User: The target is the divalent-cation tolerance protein CutA from Pseudomonadota.

Target sequence: MSGLVTLYVTCADHAEAESIARHLVAQHLAACANIWGGITSVYRWQGGIETGREVALLLKTRADLIDEASAAIRARHSYDVPCIVAWPIVGGDGDYCDWVAAETRKG

Starting minibinder: GNVSISNNPNAKRPRVALYFYEDGQSIMVAIVRKKKGTYIVDIFIGEDGYRSVTVKLPDDASDETIAARGKELAREFLASR

Reply: All structures and binding outcomes here are computer predictions, not measurements.

User: Would N10R, A17H and M28F make the binder better?

Reply: Probably not; predicted binding is about the same. Binder Arg10 adds a salt bridge to target Glu54, His17 rests against target Ala15, and Phe28 trades target Ala15 for Arg22. Packing lost at binder Asp42 and Phe44 may offset the gains. The starting sequence remains the working design.

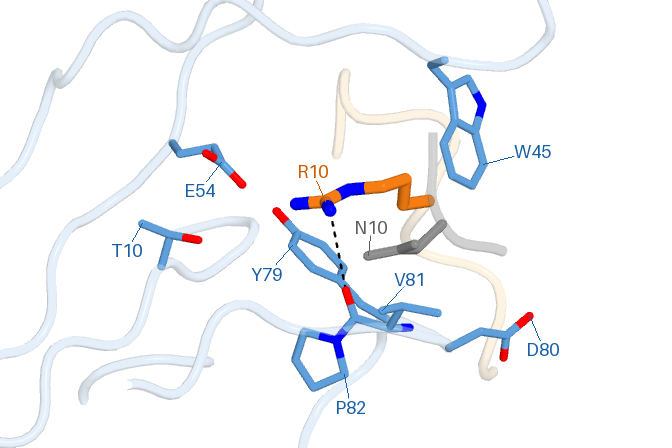
N10R near target Trp45, Glu54 and Tyr79, with the old side chain gray, the new one orange and target residues blue. Throughout, dashed lines are the polar contacts of just the one model drawn; the description keeps to bonds found in a majority of the models.

User: Do K12V and D42L weaken or strengthen the binder's grip?

Reply: They weaken it greatly in the prediction, leaving no reliable placement on the target. Binder Lys12 only grazes target Ser78, but Asp42 forms a salt bridge with target Arg76. Leucine cannot pair with that charge, a plausible cause.

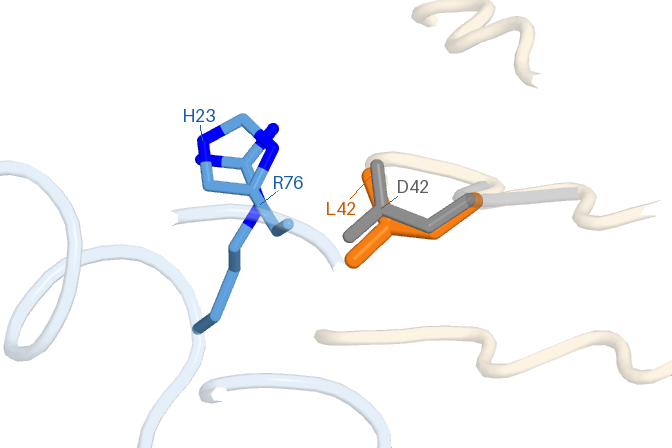
D42L overlaid on the earlier pose, beside target His23 and Arg76.

User: Say whether K12E, R15M and I40L raise binding.

Reply: They don't; predicted binding falls steeply. Beforehand, binder Arg15 pairs with target Asp13 and Glu16, and Ile40 lies against target Ala75. The variant has no dependable pose, so the responsible mutation is unclear.

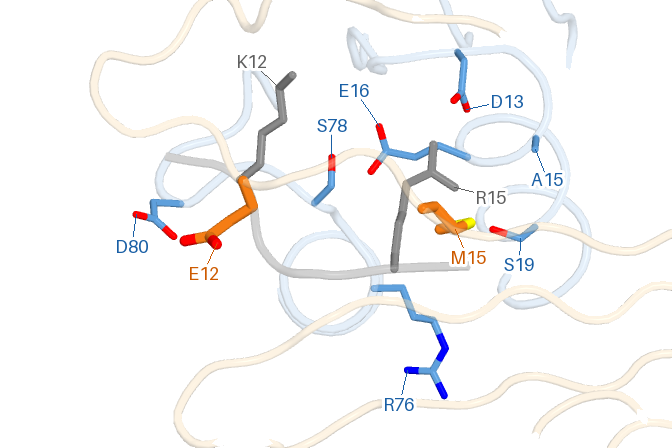
R15M and K12E with target Asp13, Glu16, Ser78 and Asp80.

User: Would R13F and F44Y improve the binder?

Reply: Probably not; it looks far worse, and its position is uncertain. Phenylalanine cannot reproduce binder Arg13's side-chain hydrogen bond to the backbone of target Arg74. Tyrosine adds a hydroxyl where binder Phe44 fits against target Ser19, Arg22 and His23. Either could hurt.

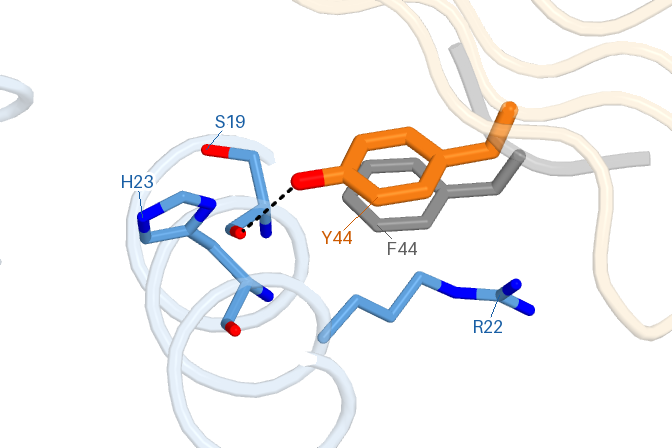
F44Y beside target Ser19, Arg22 and His23.

User: Do M28P, F44L and Y50R loosen or tighten the grip?

Reply: They are predicted to loosen it sharply, with no clear docking. All three original residues sit on binder strands facing the target helix from Ala15 to Ala26. Losing aromatic rings probably strips packing, and proline may distort its strand.

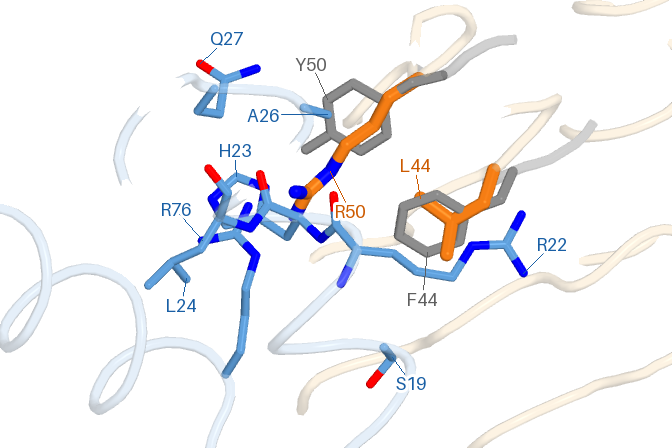
Y50R and F44L overlaid on the earlier pose, near target Arg22, His23 and Ala26.

User: Say whether S4K, R13Y and Y19F increase binding.

Reply: They don't; modelled binding is much lower and the pose unresolved. Binder Ser4 is peripheral, but this step removes the groups through which Arg13 and Tyr19 hydrogen-bond to the target's Arg74 backbone and Glu18, which may contribute.

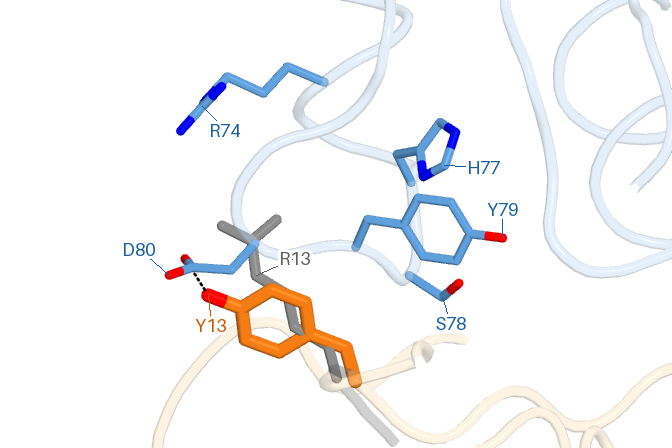
R13Y among target Arg74, His77 and Ser78.

User: Would N8L and F44W make a better binder?

Reply: Probably not; it looks far worse, with no trustworthy pose. Binder Asn8 originally leans on target Tyr79. Leucine may suit that loop poorly, or tryptophan may be too bulky for binder Phe44's place against the target helix.

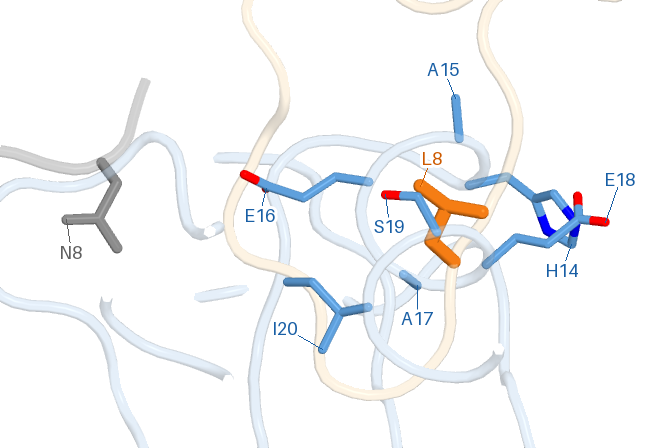
N8L overlaid on the earlier pose, with target His14 through Ile20.

User: Do V3L, N10Q and A30V weaken or strengthen the hold?

Reply: They weaken the predicted hold. Binder Asn10 touches target Tyr79, while Val3 and Ala30 have little or no target contact. The variant cannot be placed reliably, so contacts don't explain the loss.

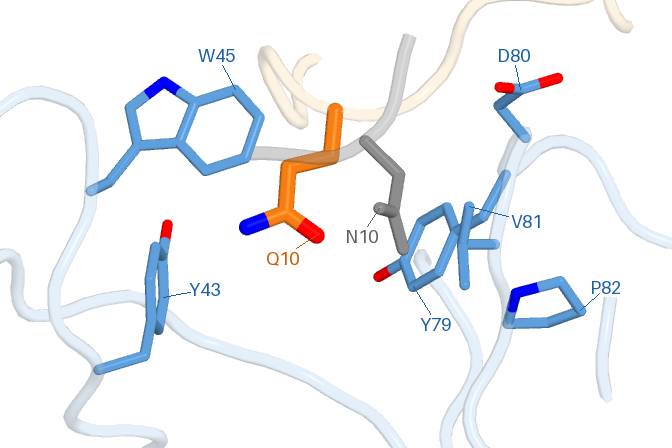
N10Q near target Tyr43, Trp45 and Tyr79.

User: Say whether N10R, K34Q and I40L raise binding.

Reply: They do in the prediction, and this becomes the working design. Binder Arg10 keeps target Tyr79 while reaching Tyr43, forming a salt bridge with Glu54 and hydrogen-bonding to the Val81 backbone. Its long, positive side chain seems suited to this aromatic and acidic patch. Binder Leu40 shifts from target Ala75 to Arg76, and Gln34 skims target Ala75. No mutation earns the credit alone.

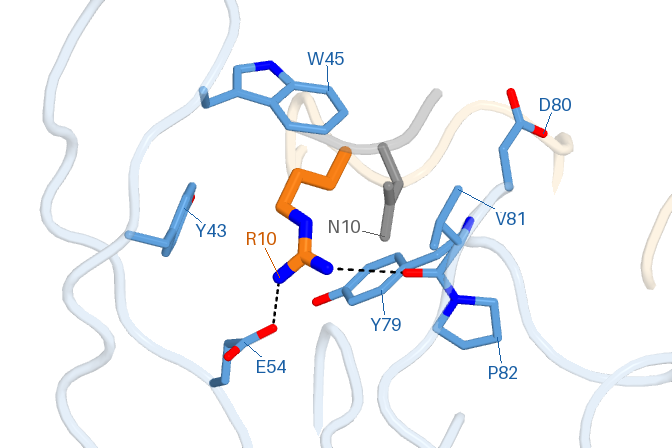
N10R with target Tyr43, Glu54, Tyr79 and Val81.

User: Would S6P, R15T and A17H improve the working design?

Reply: Probably, yes, and all three carry forward. Binder His17 fills space that alanine left against target Ala15 and Glu16, and hydrogen-bonds to Ser19. Binder Thr15 gives up salt bridges to target Asp13 and Glu16 and sits against Ser78, while binder Pro6 makes only glancing contact. Those salt bridges appear dispensable here.

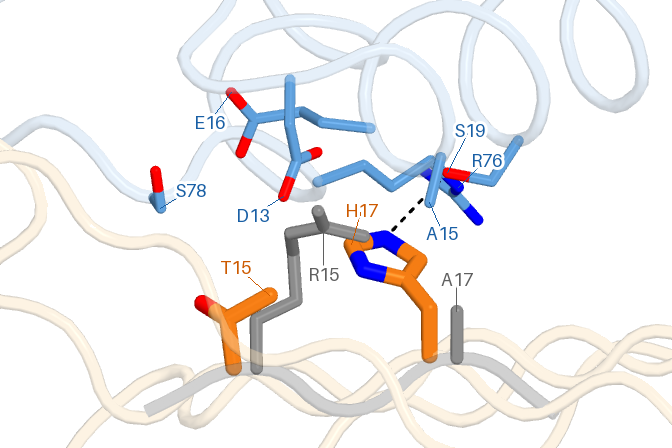
R15T and A17H with target Asp13, Glu16, Ser19 and Ser78.

User: Do I5T, D42R and F44L weaken or strengthen the grip?

Reply: They weaken the computed grip severely, and no settled pose emerges. Binder Ile5 is marginal to the interface, but Arg42 puts a positive charge where aspartate paired with target Arg76, suggesting repulsion. Binder Leu44 also lacks the ring that covered target Arg22 and His23.

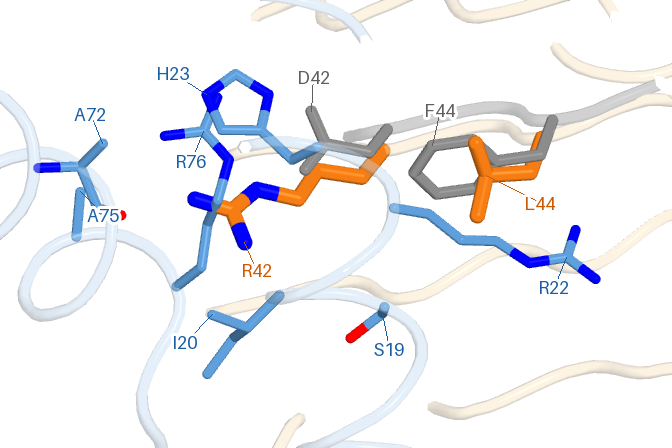
F44L and D42R overlaid on the earlier pose, near target Arg22, His23 and Arg76.

User: Say whether P9S, A11D and R13L boost binding.

Reply: They don't; predicted binding drops a long way. Binder Leu13 keeps the backbone pairing with target Ser78 but loses arginine's hydrogen bonds to the Arg74 and His77 backbones. Binder Asp11 exchanges packing on target Tyr79 for a backbone bond to Asp80, and binder Ser9 touches only lightly. The lost arginine bonds are a likely contributor.

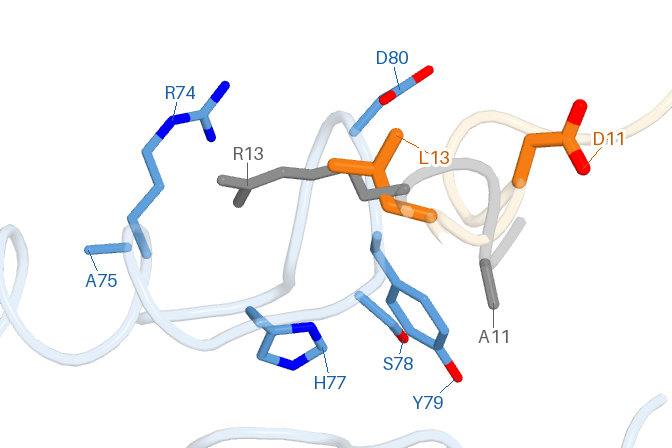
R13L and A11D with target Arg74, His77, Tyr79 and Asp80.

User: Would N8S, H17Y and Q34T make the binder better?

Reply: Probably not; it looks worse. Each position loses a hydrogen bond: binder Ser8 to target Tyr79, Tyr17 to target Ser19, and Thr34 to the target's Ala75 backbone. Tyr17 still lies against the helix, suggesting that packing alone doesn't replace these polar contacts.

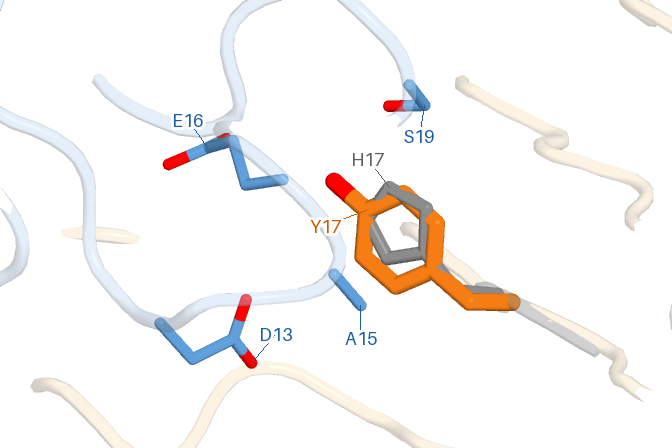
H17Y beside target Ala15, Glu16 and Ser19.

User: Do A11S, F44Y and Y50W loosen or tighten the hold?

Reply: They loosen the modelled hold greatly. Binder Ser11 gains hydrogen bonds to target Asp80, and Tyr44 to target His23. However, Ser11 leaves target Tyr79, Trp50 loses tyrosine's bond to target His23, and binder Tyr19 and Met28 lose target Ala15. The new bonds apparently cannot make up for the altered fit.

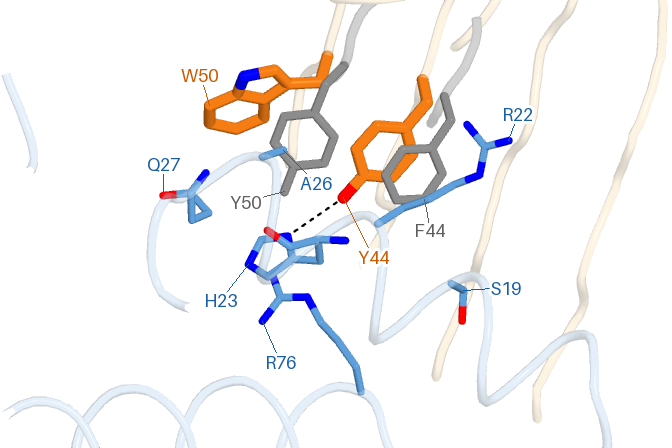
F44Y and Y50W along target Arg22, His23, Ala26 and Gln27.

User: Say whether P6S and T15K raise binding.

Reply: They don't; they lower predicted binding. Binder Lys15 restores salt bridges to target Asp13 and Glu16, while binder Ser6 stays peripheral, so the contacts don't readily explain it. Exposed salt bridges often gain little over contact with water, and proline may have steadied the loop.

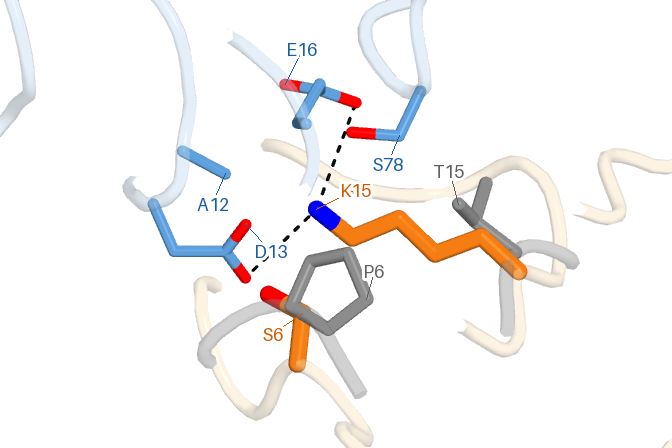
T15K and P6S near target Asp13, Glu16 and Ser78.

User: Would K12L, R13L and M28Y improve things?

Reply: Probably not; the binder looks far worse and has no convincing placement. Binder Arg13's side-chain bonds to the target backbone are again removed, a recurring suspect. This step also replaces binder Lys12, against target Trp45, and Met28, against the target helix, so the cause isn't isolated.

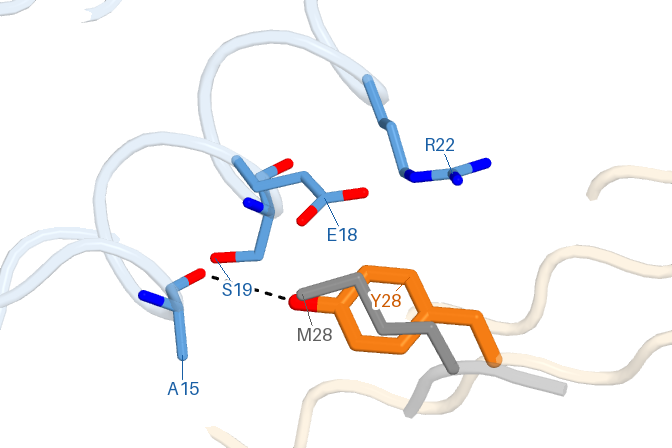
M28Y with target Ala15, Glu18, Ser19 and Arg22.

User: Do I31L and L78K weaken or strengthen the grip?

Reply: They strengthen the predicted grip, and both join the working design. Neither binder position, 31 on a strand or 78 on the helix, steadily touches the target before or after, and binder Tyr19 loses its packing on target Ala15. Contacts don't explain the gain; an effect on the binder's own fold is possible.

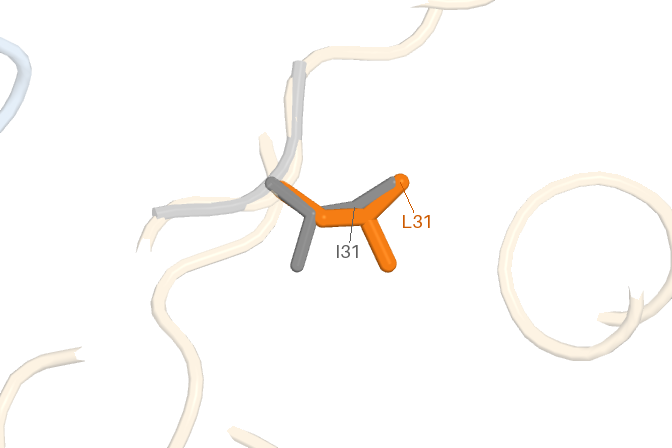
I31L, with no target residue close enough to draw.

User: Say whether M28F and T65E increase binding.

Reply: They don't; predicted binding is flat, and neither is kept. Binder Phe28 covers target Ala15, Glu18, Ser19 and Arg22 just as methionine does, so either hydrophobic side chain seems to serve. Binder Glu65 makes no lasting target contact.

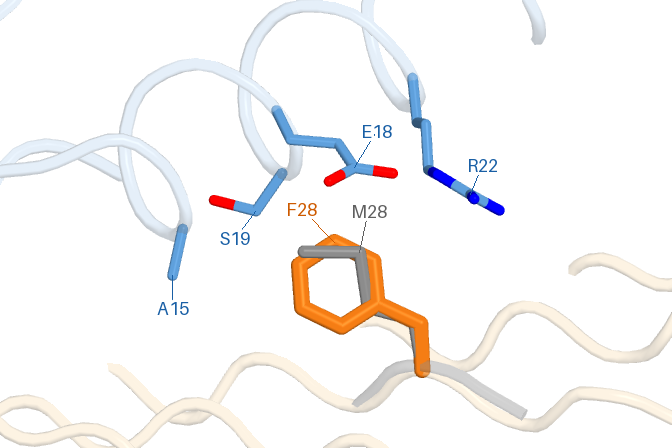
M28F beside target Ala15, Glu18, Ser19 and Arg22.

User: Would Y19L, Q34Y and L40M make the binder better?

Reply: Probably not; it looks unchanged, so the working design stays. Binder Tyr34 replaces a hydrogen bond to target Ala75 with packing, and Met40 retains target Arg76. Binder Tyr19 hardly reaches the target by now, which may be why leucine is tolerated.

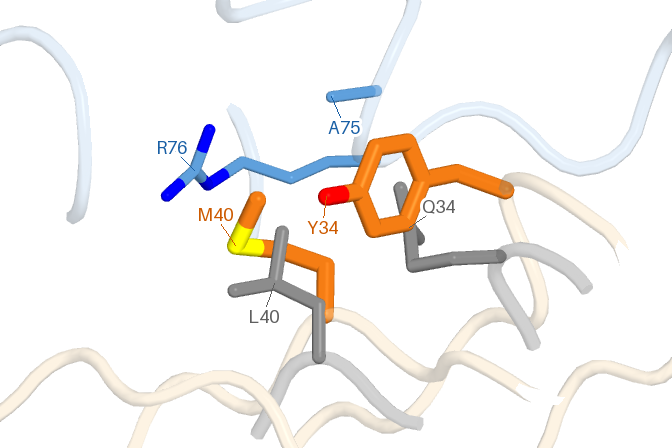
L40M and Q34Y beside target Ala75 and Arg76.

User: Which design is best overall, and what does this target want?

Reply: The best design carries S6P, N10R, R15T, A17H, I31L, K34Q, I40L and L78K. It is predicted to bind far better than the start, with a confidently modelled interface.

Final sequence: GNVSIPNNPRAKRPTVHLYFYEDGQSIMVALVRQKKGTYLVDIFIGEDGYRSVTVKLPDDASDETIAARGKELAREFKASR

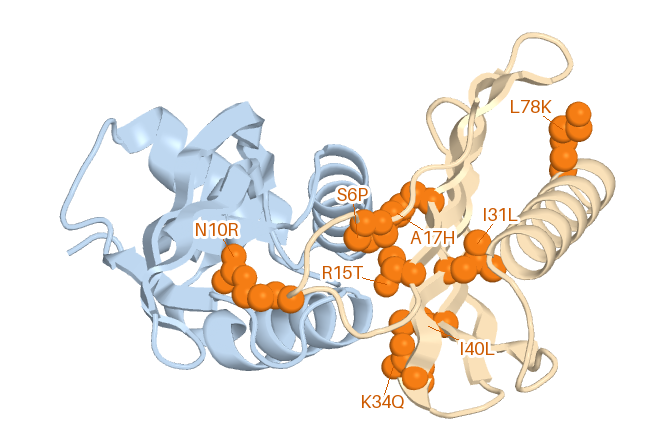
The whole final complex, with the target pale blue, the binder pale orange and side chains that differ from the start as orange spheres.

Because mutations come in groups, preferences at single positions are inferences. In the binder's loop, the predictions favor long, positive side chains: Arg10 to reach target Glu54 and the rings of Tyr43, Trp45 and Tyr79, and Arg13 to bond with the target backbone at Arg74 and His77. Binder Asn8 adds a polar contact with target Tyr79.

Along the target helix, they favor binder His17 bonding to target Ser19, methionine or phenylalanine at 28, a plain phenyl ring at 44 against target Arg22 and His23, and Tyr50 bonding to target His23. Target Arg76 is best met by the binder's acidic Asp42, with hydrophobic Val32 and Leu40 alongside.

The predictions argue against replacing binder Arg13, Asp42, Phe44 or Tyr50, since every step that does so fares far worse. They also favor small Thr15, alongside Pro6, over a positive residue at 15, even though that gives up salt bridges.